Reading an antibody interface on an SMI1/KNR4 family protein

A phenylalanine on a loop of the target lies where the antibody's heavy chain (HC) and light chain (LC) meet, touched by both. The target is an SMI1/KNR4 family protein from Pseudomonadota, possibly one domain of it, and the binder is an antibody Fv. All structures here are models, and every effect on binding is computed from them rather than measured.

Target sequence: MSNIFLYNLPILPNGFAFPKSYVDTVKNNNIIHIEPWSFLCQDIGMSLSYYGSMLIKYTNHPLIPFAIANDQSGFFNDGYIILACFDGNDTSGDPKVYFHDYGYNGEEPSWENRYHLDNFLTWFELAKAESAQYKAERSELDLVKY

Starting antibody: VH: DVQLQESGPSLVKPSQTLSLTCSVTGDDVLKEGMSWIRKFPGNRLEYMGYVNVFYMTSYNPSLKSRISITRDTSKNQYYLDLNSVTTEDTATYYCANFAALYWGQGTLVTVSA VL: DIVLTQSPATLSVTPGNSVSLSCRASQSVKNSLHWYQQKSHESPRLLIKAASQLISGIPSRFSGSGSGTDFTLSINSVETEDFGMYFCQQRKQSPTTFGGGTKLEIK

Predicted starting complex, target first:
């Protein structure tokens, strides 16, 4: 209420930087398709909308969403939207990855007990493996390359 | 080679929790999720649910209020908990990878007073 | 839930003859329909994925066809090891569901 938002203000947490591995991945036009995940940076409206929602939900531990899964088949996460988010308090330059699960209705764990991955590359390798399984169900001939 | 094996009790009393373990041997299973499927007397198959590499789950809505599927990646194990069982939960229980290329041998669980 | 109806419930055949097993879905599953074999005292075995894609190691006498709501598993020149239960499964939407099965038995 006392705060106003003007589009020319910096919107990322102080000291936060997107990891080089993520930036290199999304700037490369040879984009690996990772269904059911998609990168939010391809859609300015969705990026700003979900980031705004995360700022409201997690006021003291901002999460910066970078990928979304919205599986209409219902097989992944029972069809609820889930976001992969960078830890906005992680100033290492290679931030942890947390998740926001729109299907979760339990008590929120403490941040020390909250499931997370060490960094973007760890998330990306798992997302690629899951995507290979997902694509195999949609007539792609190569199952997951193990 | 990937091999799956179910383990757990063969007899459970009504109202108790049925708990099963799926143990996995072989390379590369860590990059795939695991499903639980059961076969009732009379040869009806039911898909129970699935846990993926991110520990996310998808459950059959008919079971959602009483099922839990979890994993421990460090042990290559997957777990099924089914609460408040009745005699209608008597079935052979299987674990299988999501693509269903690998199945355990199955374990018969009888729910009886 | 998508209901899969398999017919016939039982199919008696003399080895060497060919058979077709039907699976019908209550709504379109596109090509997300899989076929399994389960012999007595064994676990299910995936035969066909995505309506028509034969799984590596499955004999070529098995084939699948169809899309949408009507699917067929065909076995050319049935062999004695082919007797058992056959199930279809849809993976189009959660929950994935199975058909009631067709028993293939010796005539």
């Amino acid at each position: 209420m006392s705060n106003i938002f003007l589009y020319n203000l910096p919107i990322l947490p102080n000291g936060f930087a997107f990891p080089k591995s993520y930036v290199d991945t999304v700037k490369n036009n040879n984009i690996i398709h990772i269904e059911p995940w998609s990168f939010l940076c391809q859609d300015i409206g969705m990026s700003l909308s979900y980031y705004g929602s995360m700022l409201i939900k997690y006021t003291n531990h901002p999460l910066i969403p970078f990928a979304i899964a919205n599986d209409q088949s219902g097989f992944f996460n029972d069809g609820y939207i889930i976001l992969a988010c960078f830890d906005g308090n992680d100033t290492s330059g290679d931030p942890k990855v947390y998740f926001h699960d729109y299907g979760y209705n339990g008590e929120e764990p403490s941040w020390e007990n909250r499931y997370h991955l060490d960094n973007f590359l760890t998330w990306f390798e798992l997302a690629k493996a899951e995507s290979a399984q997902y694509k195999a169900e949609r007539s792609e001939l190569d199952l997951v390359k193990y | 080679d990937v091999q799956l094996q179910e383990s757990g009790p063969s007899l459970v009393k009504p109202s108790q929790t049925l708990s099963l373990t799926c143990s996995v041997t072989g390379d590369d299973v860590l990059k795939e999720g695991m499903s639980w499927i059961r076969k009732f007397p009379g040869n009806r198959l039911e898909y129970m649910g699935y846990v993926n590499v991110f520990y996310m789950t998808s459950y059959n809505p008919s079971l959602k209020s009483r099922i839990s599927i979890t994993r421990d990646t460090s042990k290559n194990q997957y777990y099924l908990d089914l609460n408040s069982v009745t005699t209608e939960d008597t079935a052979t229980y299987y674990c299988a990878n999501f693509a269903a290329l690998y199945w355990g041998q199955g374990t018969l669980v009888t729910v009886s007073a | 839930d998508i209901v899969l109806t398999q017919s016939p419930a039982t199919l008696s055949v003399t080895p060497g003859n060919s058979v077709s097993l039907s699976c019908r879905a209550s709504q379109s599953v596109k090509n997300s329909l899989h076929w399994y074999q389960q012999k007595s005292h064994e676990s299910p075995r995936l035969l066909i994925k995505a309506a028509s894609q034969l799984i590596s190691g499955i004999p070529s006498r098995f084939s699948g066809s169809g899309s949408g709501t009507d699917f067929t598993l065909s076995i050319n020149s049935v062999e004695t090891e082919d007797f058992g239960m056959y199930f279809c499964q849809q993976r189009k939407q959660s929950p994935t569901t199975f058909g009631g099965g067709t028993k293939l038995e010796i005539k």

Numbering runs sequentially along each chain, not by an antibody scheme. Antibody residues carry HC or LC, and bare residues belong to the target. Our phenylalanine is F75, in a loop running through S73 to D78. The site also includes a hydrophobic patch around W37 and F99, and a helical stretch bearing L126, E130 and E137. Each design is compared with the parent sequence, the best so far.

What happens when HC K31S, HC F54V, HC S58A and LC S94R come together? Predicted affinity decreases sharply. In the parent sequence, HC K31 rests on A129, HC F54 nestles among W37, F99, L117, W123, L126, A127 and E130, HC S58 hydrogen-bonds to G74 and D78, and LC S94 pairs backbones with S73. The design yields no reliable pose, so its contacts are unknown. Shrinking the ring to valine plausibly leaves a cavity, but any of the changes could contribute.

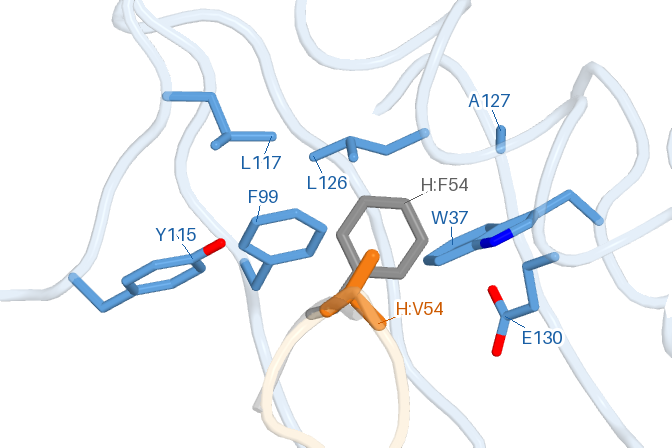
HC F54V laid onto the parent pose near W37, F99 and L126, with the old side chain gray, the new one orange and target residues blue. The close-ups each come from a single predicted structure, whose polar contacts are dashed; the text follows the consensus of the predictions, so the two can differ.

How about HC Y55H in CDR-H2 with LC K92L in CDR-L3? This is a better predicted binder. HC H55 lies against Y115 as the tyrosine did. LC K92 only grazes S73 and F75, whereas leucine packs against L141, a hydrophobic pairing that may outweigh the contact HC F98 loses with F75. Both changes enter the parent sequence.

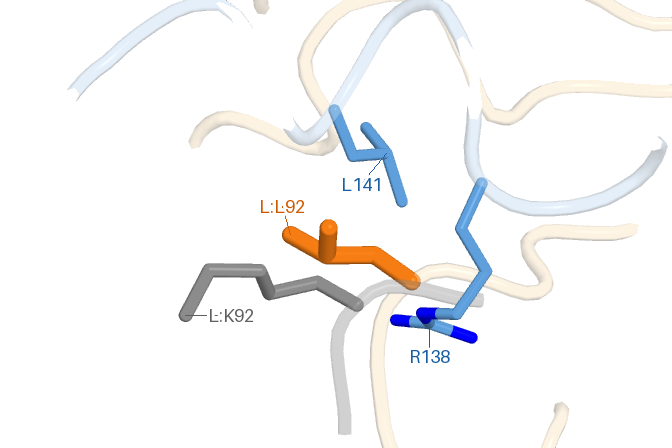
LC K92L beside R138 and L141.

Can CDR-H2 trade its ring between positions, through HC N52Y and HC F54S? The calculation strongly disfavors it. HC Y52 gives up the asparagine's hydrogen bond to E130, bonding to the F75 backbone and packing against F76, E130, Q133 and Y134. HC S54 picks up a bond to E130 but abandons the hydrophobic patch. The pose shifts, and HC V53 leaves L126. The new contacts apparently cannot replace a well-buried phenylalanine.

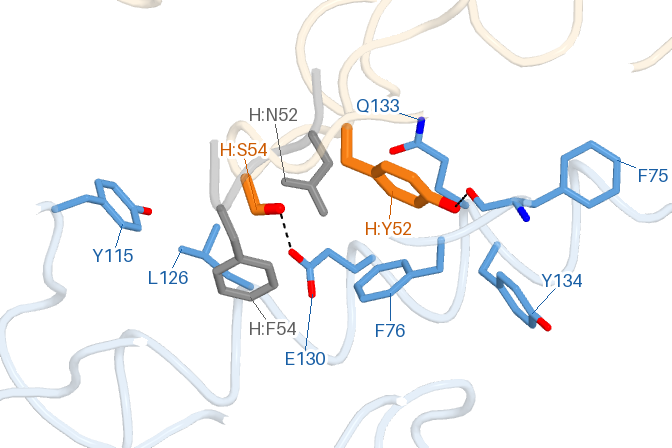
HC F54S and HC N52Y with F75, F76, L126 and E130.

What of HC S58E and LC T96I? They are expected to hurt badly. In the parent sequence, HC S58 bonds to the G74 backbone and D78, and LC T96 touches F75. No trustworthy pose emerges for the design, though a longer, negative side chain beside D78 is a reasonable suspect.

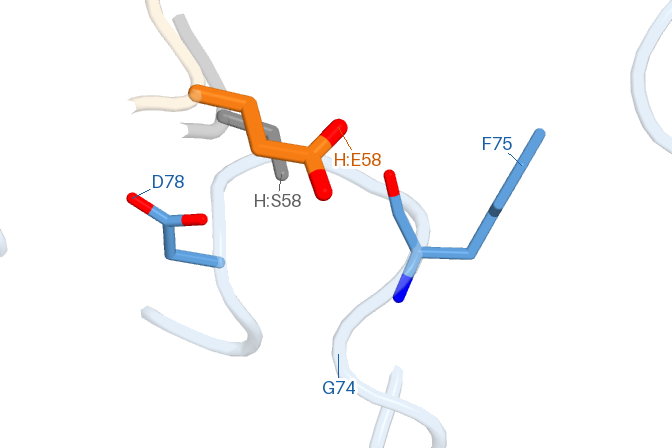
HC S58E near G74, F75 and D78.

Suppose we make HC H55W and, in CDR-H3, HC F98K? Predicted affinity falls steeply. The original residues lie against Y115 and E137 respectively, and the model cannot place the new design with confidence. Lysine might seem a natural partner for glutamate, but it gives up a flat packing surface, while tryptophan adds bulk. Either could be responsible.

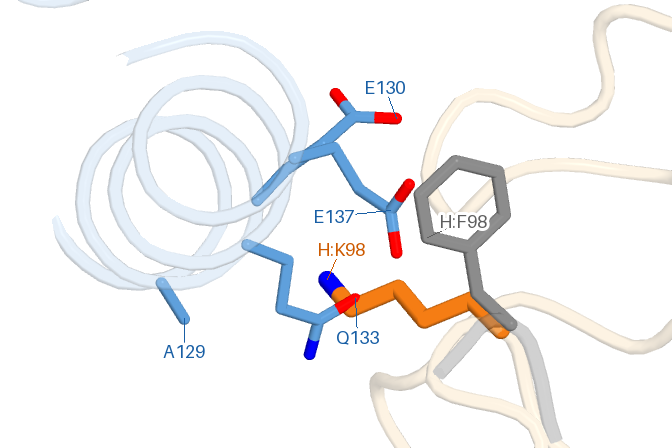
HC F98K laid onto the parent pose near E130, Q133 and E137.

Where do HC N52S and HC H55L take us? To a poorer predicted binder. Leucine still packs against Y115, but the shorter serine only brushes E130, losing the asparagine's hydrogen bond. HC V53 also leaves E130, and LC S94 loses its backbone bond to S73. Insufficient reach at HC 52 is a plausible cause.

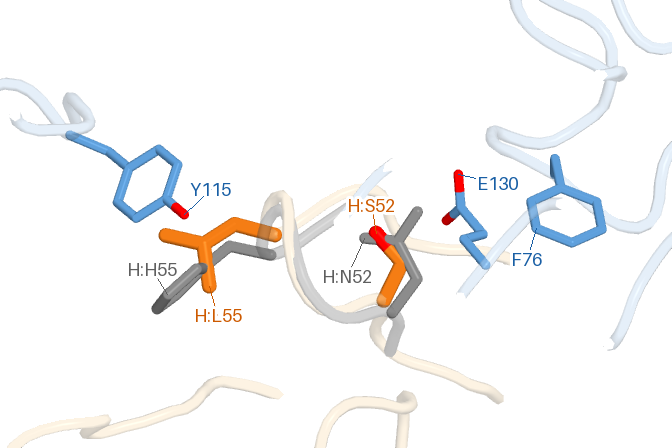
HC N52S and HC H55L with F76, Y115 and E130.

What follows from HC M56F with LC T96L? Predicted affinity is essentially unchanged. Phenylalanine keeps the methionine's contacts with N77, I82 and F99 but not F76. Leucine meets F75 as threonine did, and HC F98 regains F75. These positions seem to tolerate other hydrophobic shapes, and the parent sequence stays.

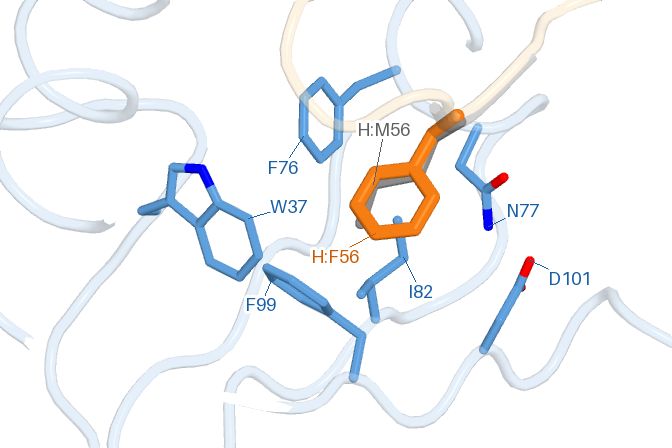
HC M56F among W37, F76, I82 and F99.

And HC Y50H with LC L92Y? The calculation has no real preference. HC Y50, now scarcely touching F75 and E130, becomes a histidine bonded to the F75 backbone. LC 92 exchanges packing on L141 for a bond from its own backbone to R138. New hydrogen bonds may only repay the water they displace and the packing surrendered. Neither change is kept.

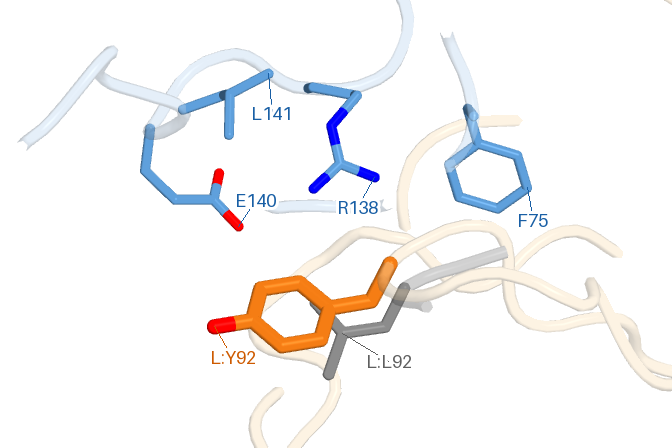
LC L92Y near F75, R138 and L141.

What do HC K31Y and LC S32F, in the first CDR of each chain, do? They are expected to enhance affinity. The lysine here only skims A129, while tyrosine lies across L126 and A129. The serine hardly reaches L141, while phenylalanine packs against R138, whose flat, charged end suits an aromatic face. LC R91 gains a backbone bond to R138 and HC F98 returns to F75, although HC M56 leaves N77. The rings probably cover surface that was underused, and both are carried forward.

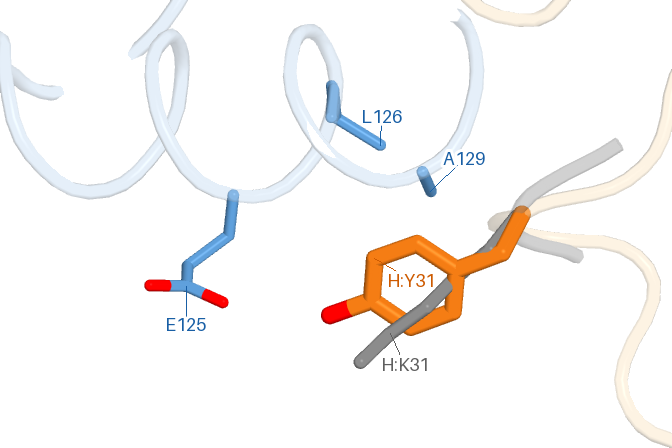
HC K31Y beside E125, L126 and A129.

How does the pair HC Y31R and HC F98V fare? Predicted affinity decreases. Arginine makes only glancing contact with E125 and A129, giving up L126 without forming a salt bridge. Valine loses the phenylalanine's hold on F75 and E137. HC Y50 gains a bond to the F75 backbone, seemingly too little to offset the missing rings.

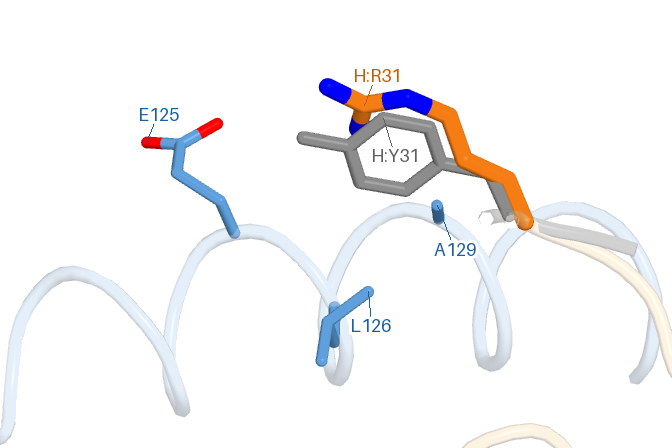
HC Y31R beside E125, L126 and A129.

What if we combine HC Y59D with LC A50Y in CDR-L2? The result is a much poorer predicted binder. LC Y50 bonds to E137 and the A136 backbone, where alanine had no lasting contact. HC D59 keeps its backbone bond to D78 but brings a negative charge close to that aspartate. HC N52 also loses packing on E130, and LC S94 its bond to S73. Charge repulsion may be overwhelming the gains.

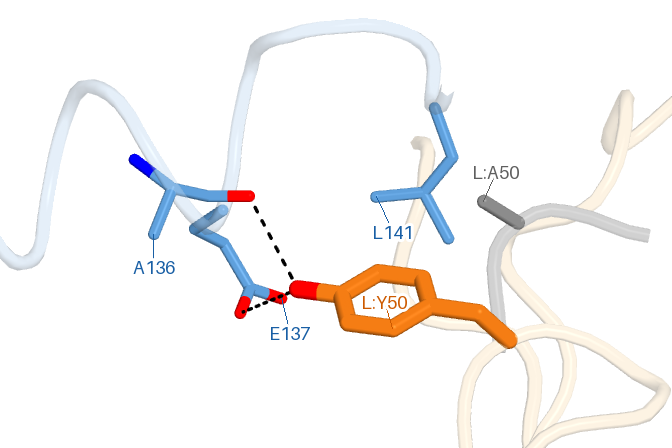
LC A50Y near A136, E137 and L141.

What comes of LC K30M and LC N31T in CDR-L1? They are expected to reduce affinity. Contact with D142 passes from LC 31 to LC 30, as methionine reaches it and threonine lets go. Losing a positive charge near an acidic surface might matter, but the lysine had no stable contact, and the contacts offer no clear explanation.

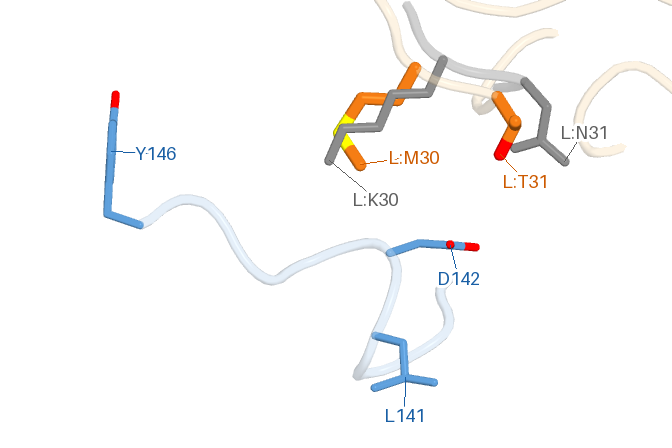
LC N31T and LC K30M with L141, D142 and Y146.

How does the interface take HC N52H and LC F32L? The calculation disfavors them heavily. Histidine packs against F76 and E130 without the asparagine's hydrogen bond, and leucine touches E137 instead of R138. HC V53 loses L126 and E130, and HC F54 loses E130, suggesting that CDR-H2 sits less snugly on the helix.

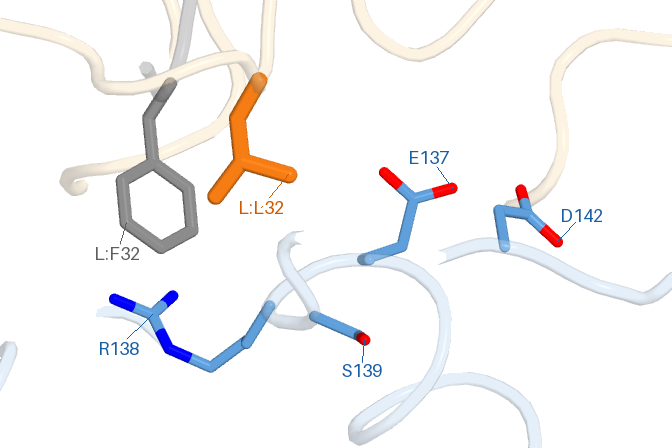
LC F32L near E137, R138 and D142.

What about HC S58A with HC F98N? A large drop in affinity is predicted. Without the hydroxyl, HC A58 cannot bond to G74 or D78 and only grazes the loop. HC N98 brushes F75 and E137 where the ring packed against them, and HC V53 and HC F54 slip off E130. Both changes remove contacts, so we cannot apportion the loss.

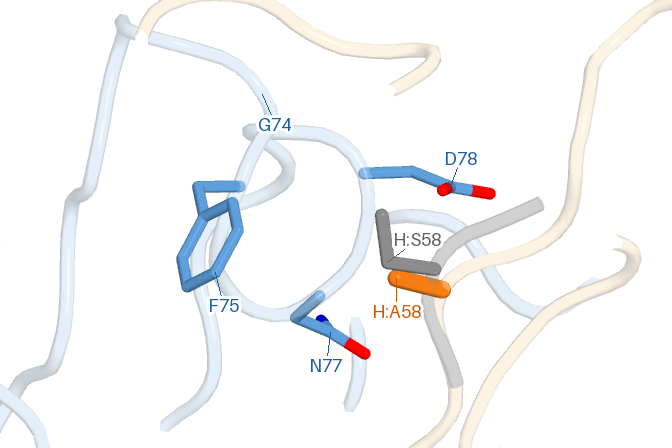
HC S58A near G74, F75, N77 and D78.

What is the effect of HC V29I, HC E32H, HC A99S and LC Q93S? Predicted affinity increases. HC 29 stays away from the target, HC 32 loses a faint touch on Q133, HC S99 just reaches E137, and LC 93 still skims S73 and F75. HC Y31 now extends to E125. Removing a glutamate near an acidic helix, or subtly reshaping CDR-H1, could help, but direct contacts explain little. All four changes are kept.

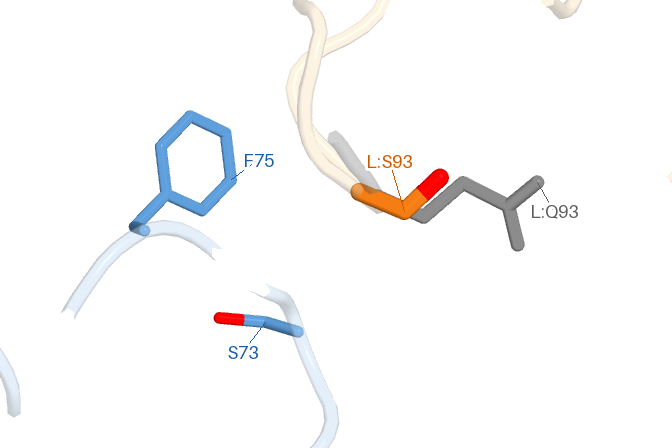
LC Q93S beside S73 and F75.

That design is the best overall, a far better predicted binder than the start, with a confidently modelled interface. It carries HC V29I, K31Y, E32H, Y55H and A99S, and LC S32F, K92L and Q93S.

Final antibody: VH: DVQLQESGPSLVKPSQTLSLTCSVTGDDILYHGMSWIRKFPGNRLEYMGYVNVFHMTSYNPSLKSRISITRDTSKNQYYLDLNSVTTEDTATYYCANFSALYWGQGTLVTVSA VL: DIVLTQSPATLSVTPGNSVSLSCRASQSVKNFLHWYQQKSHESPRLLIKAASQLISGIPSRFSGSGSGTDFTLSINSVETEDFGMYFCQQRLSSPTTFGGGTKLEIK

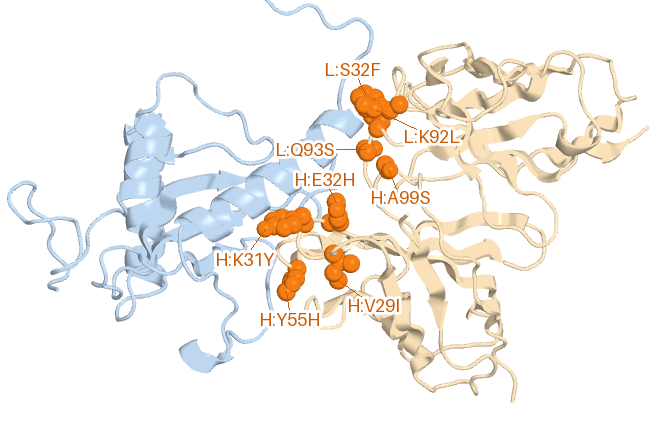
The whole final complex, with the target pale blue, the antibody pale orange and side chains that differ from the start as orange spheres.

So what does this target want? No change is tested alone, so the answer rests on patterns. The predictions favor a phenylalanine at HC 54 filling the patch around W37, F99 and L126, with a hydrophobic neighbor at HC 56 and another ring at HC 98 against F75 and E137. They favor asparagine at HC 52 for E130, and a small hydroxyl at HC 58 for G74 and D78. At the rim, they favor aromatics at HC 31, over L126 and A129, and at LC 32, against R138.

The salt bridges from HC K64 to D78 and LC R91 to E137 are present at both start and finish, though never tested. HC 56, LC 92 and LC 96 appear to allow some variety. The calculations argue against shrinking the rings, placing acidic side chains beside D78, or buying new hydrogen bonds at the cost of buried packing.